# Fitting an antibody to a DUF982 protein

How can a binder cover a greasy patch while accommodating the positive charges around it? The target, a DUF982 domain-containing protein from Phyllobacterium, poses this problem at a largely helical site where leucines lie among lysines and an arginine.

Target sequence: MDDVPFQSLVLRPARRGKPRHVSSVGQALAFLKNDWTHKQGPACLRAKLTCTGALEGHFSPVEARAAFLDALLDAGIRVEEGNTTFMETLTNTLRAVRE

Starting antibody Fv: VH: EVQLVESGGGLIQPGGSLRLSCVVSGFTSDPFLHSWIRQAPGKGLEWVSVIFDKRPTIYADSVKGRFTISRDSSQNTLYLQMNSLRAEDTAVYYCARNDWYGNAWGQGTLVTVSS VL: DIQMTQSPSPLSASVGDRVTITCQASQDVFFDLNWYQQKPGKAPKLLIHDSSSLQAGVPSRFSGSGSGTDFTFTISSLQPEDIATYYCQQLTKFSFTFGGGTKVEIK

Here is the predicted structure of the unmutated complex.
Amino acid sequence: MDDVPFQSLVLRPARRGKPRHVSSVGQALAFLKNDWTHKQGPACLRAKLTCTGALEGHFSPVEARAAFLDALLDAGIRVEEGNTTFMETLTNTLRAVRE
Amino acid sequence: EVQLVESGGGLIQPGGSLRLSCVVSGFTSDPFLHSWIRQAPGKGLEWVSVIFDKRPTIYADSVKGRFTISRDSSQNTLYLQMNSLRAEDTAVYYCARNDWYGNAWGQGTLVTVSS
Amino acid sequence: DIQMTQSPSPLSASVGDRVTITCQASQDVFFDLNWYQQKPGKAPKLLIHDSSSLQAGVPSRFSGSGSGTDFTFTISSLQPEDIATYYCQQLTKFSFTFGGGTKVEIK
């Protein structure tokens, strides 16, 4: 089953480590199955099944992303929209030039 | 506590149709997933169909196009509409709900497809 | 579909024995594997979810382990009330395939 892209999410570790970018259903599912260090719960289960279903054509990638986001927020993982980083970088660059 | 009670099983000829019902009671606020699972006499368990909340509905290949899972507007009753029945569909049909703290199954309803 | 192969089947053991049942998946199912107990004439009961997580109220003599394709279910000291058929089920793909079952009998 081919992976399906979605609008990226940037996962921020609480204390240490580099931000992690997740931009596809396959990456979200891999995170839930291989890298999940939080308690398994209903939101995590829903996200795993919804992502699996999206790879099998039962859900849209938007639905899978929403379910994944719900699981991240339920676990207290900080999350940012991926495109925000580009706009923040551009804004900071313009500010630095004018000073 | 969640209770599930199946009904609607019986004897039907091949090619016939039958509708199973599953009444859910003792419901907590957030059922995620309900399934139909069947067991042919003396055989193992086989997943048949699942419904998430209201949608989507997903089916095993062996029943796709012949069976339809649905819920009523109250969401207290699940249905399995079985069309074009075959001898291989003969089984006890269980209704089940999955959650992490209390996977719950009904006691099953027998469907027999025989000439 | 992902095929799930259980062994042994059937299994005879004495009260107090350590009983081990294996389940092999035809594809990687990660940790997405449940174990069920079914007594004659009854609906299945979930004992273990996510390979090794024990359901509330399930006796501690039951345990599970494994990931990927190879999974093990263990009863540390078989009791008379443990006579049943045990099933594994994968939840990685929507076929949600069950193993063929292992009937456990007392010698």

All structures here are computed, and every effect on binding is estimated from those models rather than measured. Numbering runs sequentially along each chain. Binder residues are marked heavy or light, and all others belong to the target. The parent is the best design so far.

## Trial 1

Problem: Heavy Leu33 grazes target Leu49, heavy Ile58 rests on His58, and light Phe30 covers Lys33 and Asn34. Would ordering heavy L33D + heavy I58K + light F30L give a better binder?

Solution: No, a far worse one is predicted, and the parent stays. No reliable pose emerges. Placing charges at nonpolar contacts may be costly, but the substitutions cannot be judged separately.

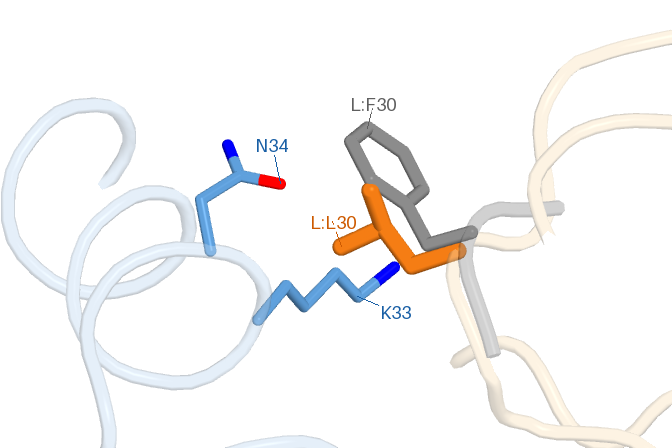
Light F30L laid onto the parent's pose, with the old side chain gray, the new one orange, and target Lys33 and Asn34 blue. Here and below, any dashes link polar atoms that lie close in one sampled model; the discussion ignores those that don't recur across predictions.

## Trial 2

Problem: Heavy Asp53 forms a salt bridge with target Arg46, as light Asp32 does with Lys33 and Lys48. True or false: heavy D53H + light D32E would boost affinity.

Solution: False; predicted affinity falls sharply, and the binder's placement is uncertain. Glutamate keeps the charge, but its extra length may fit poorly between the lysines. The histidine could also contribute.

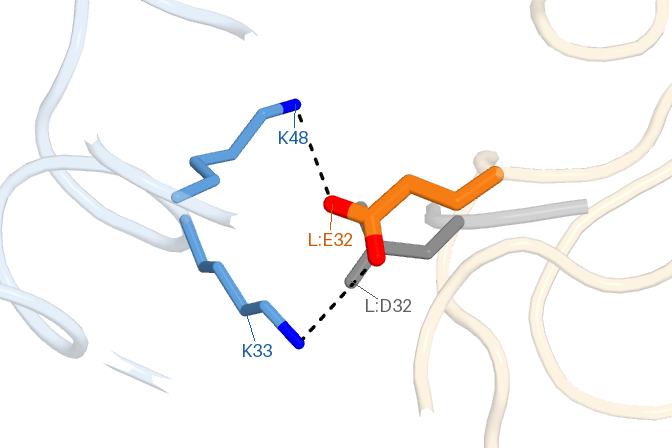
Light D32E with target Lys33 and Lys48.

## Trial 3

Problem: Heavy Asp53 pairs with target Arg46, heavy Ile58 meets His58, and light Phe30 meets Lys33 and Asn34. Does heavy D53R + heavy I58Y + light F30Y make the binder stickier?

Solution: No, it is modelled as far less sticky, with no dependable pose. Repulsion between the new arginine and target Arg46 is one plausible cause.

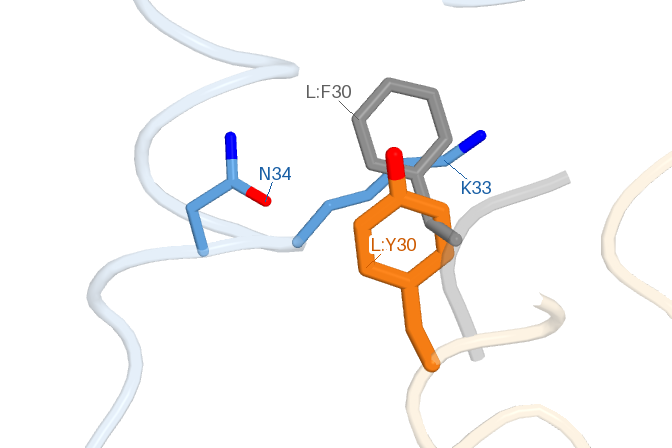
Light F30Y with target Lys33 and Asn34.

## Trial 4

Problem: Heavy Trp100, in CDR-H3, lies against target Gly41, Pro42 and Leu45. Heavy Ile58 touches His58, and light Phe30 touches Lys33 and Asn34. Would heavy I58Q + heavy W100M + light F30Q be a better binder to order?

Solution: No, it is expected to be far worse, and its contacts are unresolved. Exchanging broad rings for flexible chains may sacrifice packing.

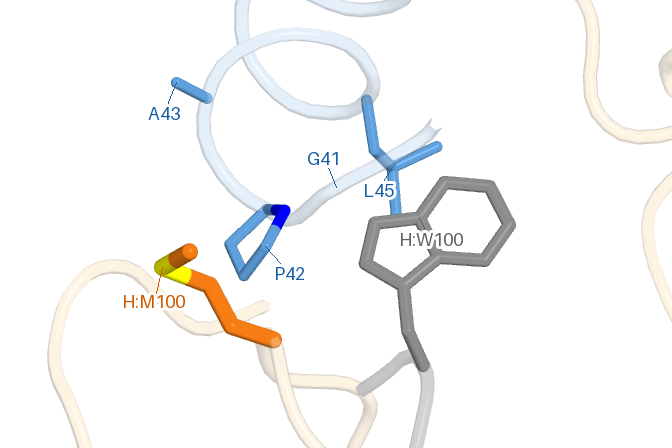
Heavy W100M laid onto the parent's pose, beside target Gly41, Pro42, Ala43 and Leu45.

## Trial 5

Problem: Heavy Ile58 contacts target His58, while light Asp50, in CDR-L2, pairs with Lys48. True or false: heavy I58L + light D50W would raise affinity.

Solution: False; computed affinity drops steeply, and no convincing complex forms. Tryptophan is bulky and cannot balance a lysine's charge, which may matter more than the conservative heavy-chain substitution.

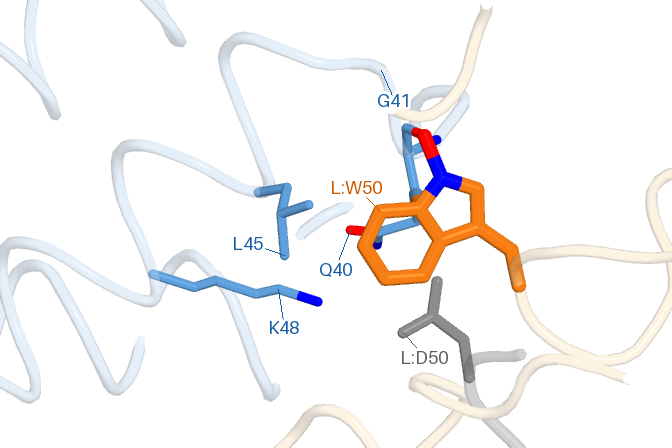
Light D50W with target Gln40, Gly41, Leu45 and Lys48.

## Trial 6

Problem: Heavy Leu33 brushes target Leu49, and light Phe96 presses against it. Does heavy L33Q + light F96E make the binder stickier?

Solution: No, far less sticky in the prediction. The pose is uncertain, but an amide and a carboxylate are probably poor neighbours for a leucine, which offers them no hydrogen bonds.

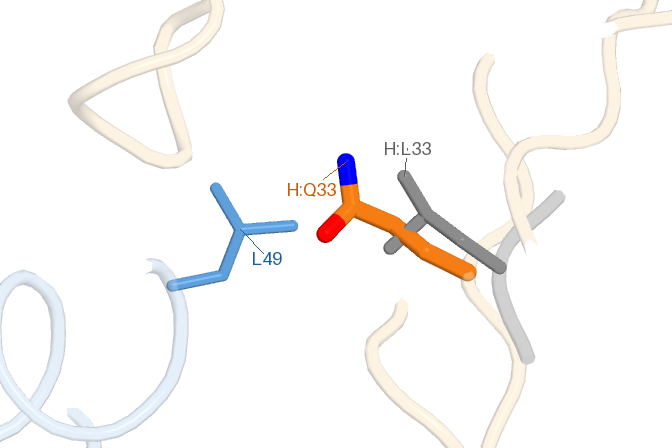
Heavy L33Q laid onto the parent's pose, beside target Leu49.

## Trial 7

Problem: Heavy Asp30 has no steady target contact. In CDR-H2, heavy Pro56 rests on target His58 and Phe59, and heavy Ile58 on His58. Would ordering heavy D30N + heavy P56L + heavy I58A give a better binder?

Solution: Yes, a far better one is predicted, and it becomes the parent. Heavy Asn30 grazes target Arg46, heavy Leu56 covers His58 and Phe59, and heavy Ala58 makes no lasting contact. Heavy Phe52 gains packing against Arg46 and Thr50, and heavy Leu33 against Leu49, while light Phe94 loses Gly53 and light Phe96 loses Leu49. Together, the substitutions may let the heavy chain settle closer to the helix.

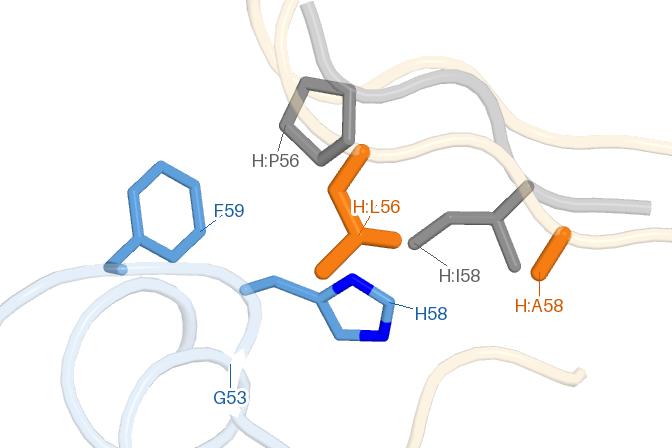
Heavy P56L + heavy I58A, with the old binder laid onto the new pose, beside target Gly53, His58 and Phe59.

## Trial 8

Problem: Heavy Phe52 spans target Arg46, Leu49, Thr50 and Phe59, while light Phe94 meets Leu49 and Thr52. True or false: heavy F52L + light F94L would boost affinity.

Solution: False; predicted affinity goes far down. Heavy Leu52 loses target Arg46, and light Leu94 loses Thr52. Heavy Arg55 also parts from Phe59 and Glu63, and light Phe30 from Asn34, although light Phe96 regains Leu49. Leucine seems to lack the rings' reach.

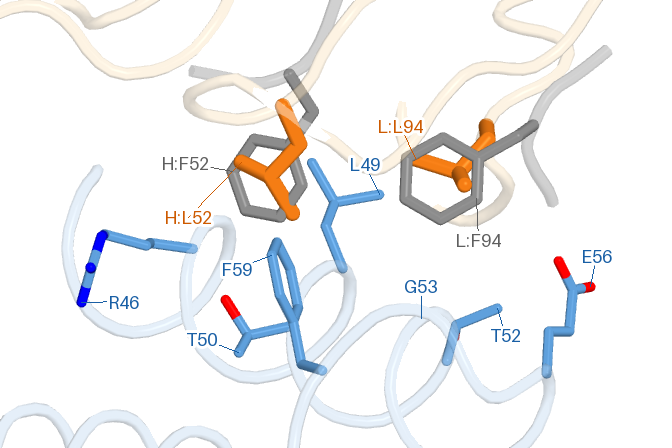
Heavy F52L + light F94L with target Arg46, Leu49, Thr50, Thr52 and Phe59.

## Trial 9

Problem: Heavy Phe52 lies against target Arg46, Leu49, Thr50 and Phe59, and light Leu91 just reaches Leu49. Does heavy F52K + light L91I make the binder stickier?

Solution: No, it is computed to be far less sticky, with no trustworthy pose. Lysine would probably bury a positive charge beside target Arg46.

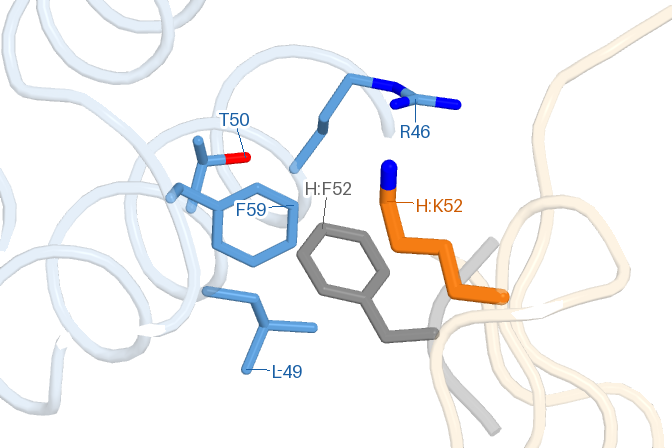
Heavy F52K laid onto the parent's pose, beside target Arg46, Leu49, Thr50 and Phe59.

## Trial 10

Problem: Heavy Phe52 occupies that same patch, and light Phe31 skims target Lys33. Would ordering heavy F52H + light F31Q give a better binder?

Solution: No, a far worse one is expected, and its docking is unresolved. Histidine is aromatic but perhaps too small and polar for this patch.

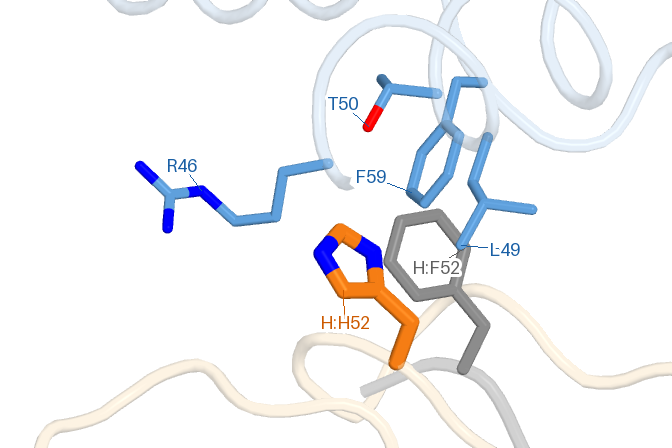
Heavy F52H with target Arg46, Leu49, Thr50 and Phe59.

## Trial 11

Problem: Heavy Arg55 hydrogen-bonds to the backbone of target His58, leans on Phe59 and pairs with Glu63. Light Phe94 covers Leu49 and Thr52. True or false: heavy R55S + light F94L would raise affinity.

Solution: False; modelled affinity falls a long way, leaving no reliable pose. Serine is probably too short to replace arginine's contacts, though light F94L also features in the loss in trial 8.

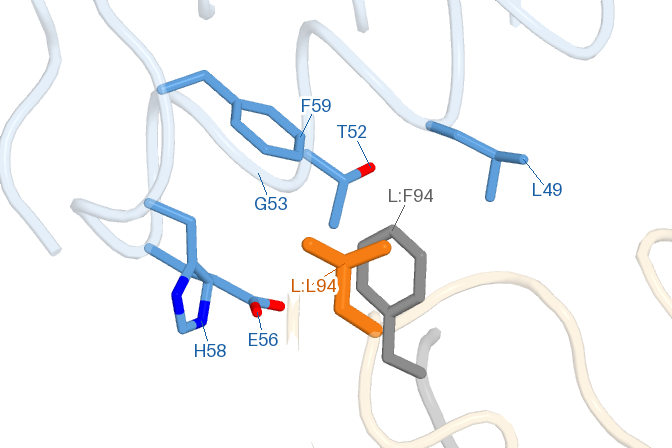
Light F94L with target Leu49, Thr52, Gly53, Glu56, His58 and Phe59.

## Trial 12

Problem: Heavy Asp53 forms a salt bridge with target Arg46, and light Phe31 brushes Lys33. Does heavy D53M + light F31G make the binder stickier?

Solution: Yes, it is predicted to be stickier, and it becomes the parent. Heavy Met53 lies against target Arg46, light Gly31 has no steady contact, and light Phe96 returns to Leu49. Packing along arginine's carbon chain may compensate for the salt bridge, but removing the light-chain ring could also explain the gain.

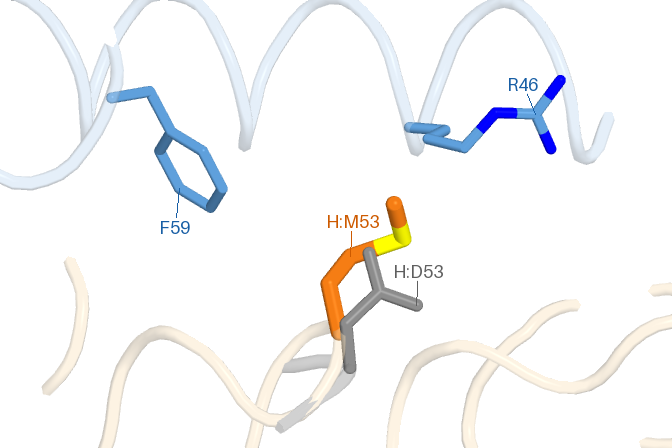
Heavy D53M with target Arg46 and Phe59.

## Trial 13

Problem: Heavy Pro31 has no lasting target contact, while light Thr92 hydrogen-bonds to target Lys33 through both backbone and side chain. Would heavy P31N + light T92D be a better binder to order?

Solution: No, a worse one is predicted. Heavy Asn31 gains no contact. Light Asp92 forms a salt bridge with target Lys33, but the threonine's hydrogen bonds are gone and light Lys93 now sits near that same lysine. Repulsion, or losing proline's rigidity, may outweigh the new pairing.

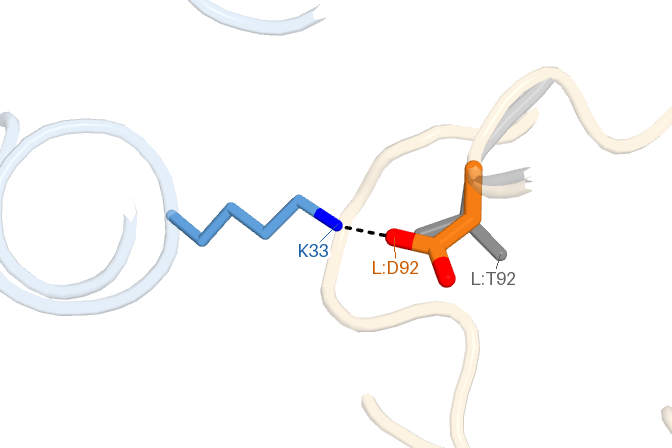
Light T92D with target Lys33.

## Trial 14

Problem: Light Asp32 bridges target Lys33 and Lys48, and light Phe94 rests on Leu49 and Thr52. True or false: light D32Y + light F94R would boost affinity.

Solution: False; computed affinity plunges, and the pose is uncertain. Removing an acid and adding a base probably both clash with this positive surface.

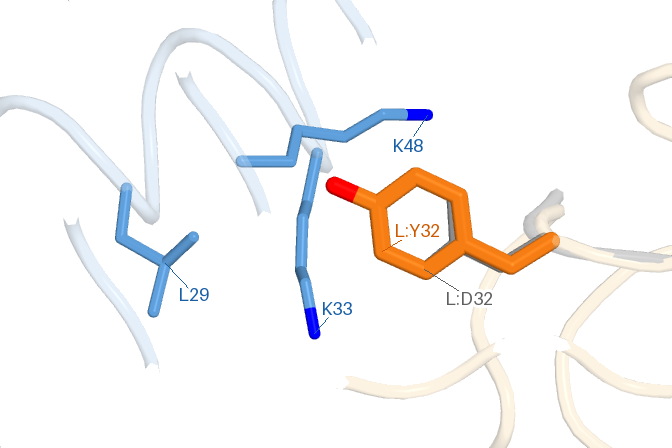
Light D32Y laid onto the parent's pose, beside target Leu29, Lys33 and Lys48.

## Trial 15

Problem: Heavy Asp99 grazes target Leu45, while heavy Pro31 and light Lys93 make no steady contact. Does heavy P31N + heavy D99S + light K93R make the binder stickier?

Solution: No, it is modelled as less sticky. None of the new residues steadily touches the target, so the contacts do not explain the loss.

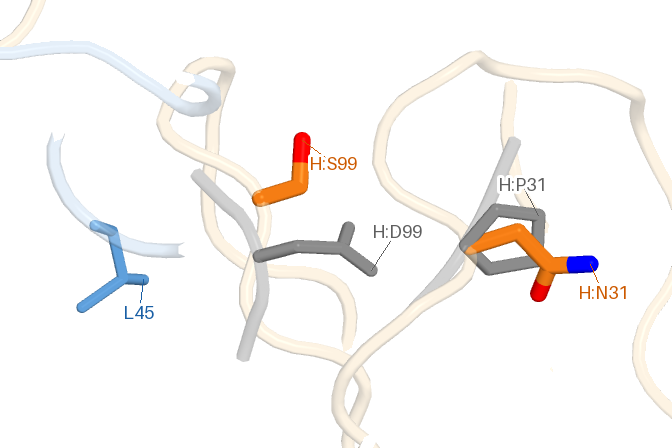
Heavy D99S + heavy P31N with target Leu45.

## What the target wants

The best design comes from trial 12 and is predicted to bind far better than the start. It carries heavy D30N + heavy D53M + heavy P56L + heavy I58A + light F31G.

Final sequence: VH: EVQLVESGGGLIQPGGSLRLSCVVSGFTSNPFLHSWIRQAPGKGLEWVSVIFMKRLTAYADSVKGRFTISRDSSQNTLYLQMNSLRAEDTAVYYCARNDWYGNAWGQGTLVTVSS VL: DIQMTQSPSPLSASVGDRVTITCQASQDVFGDLNWYQQKPGKAPKLLIHDSSSLQAGVPSRFSGSGSGTDFTFTISSLQPEDIATYYCQQLTKFSFTFGGGTKVEIK

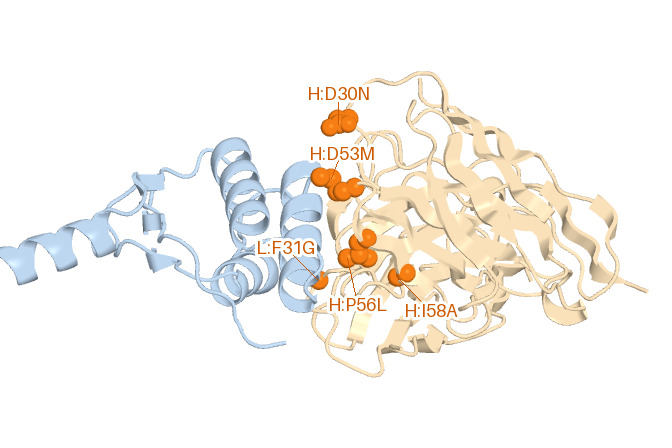
The final complex, with the target pale blue, the binder pale orange, and side chains that differ from the start as orange spheres.

The predictions favor a hydrophobic centre: heavy Leu33, heavy Phe52, light Phe94 and light Phe96 around target Leu49, with the rings of heavy Phe32 and heavy Trp100 on Leu45. In CDR-H2, they favor nonpolar heavy Met53 against target Arg46 and heavy Leu56 against His58 and Phe59, alongside a small heavy Ala58.

At the rim, they favor matched polar partners: light Asp32 and light Asp50 for the target's lysines, light Thr92 for hydrogen bonds to Lys33, and heavy Arg55 for Glu63. They disfavor shrinking the central rings, placing charges against target Leu49, or replacing those light-chain aspartates. Because every trial combines substitutions, each single-position preference remains an inference.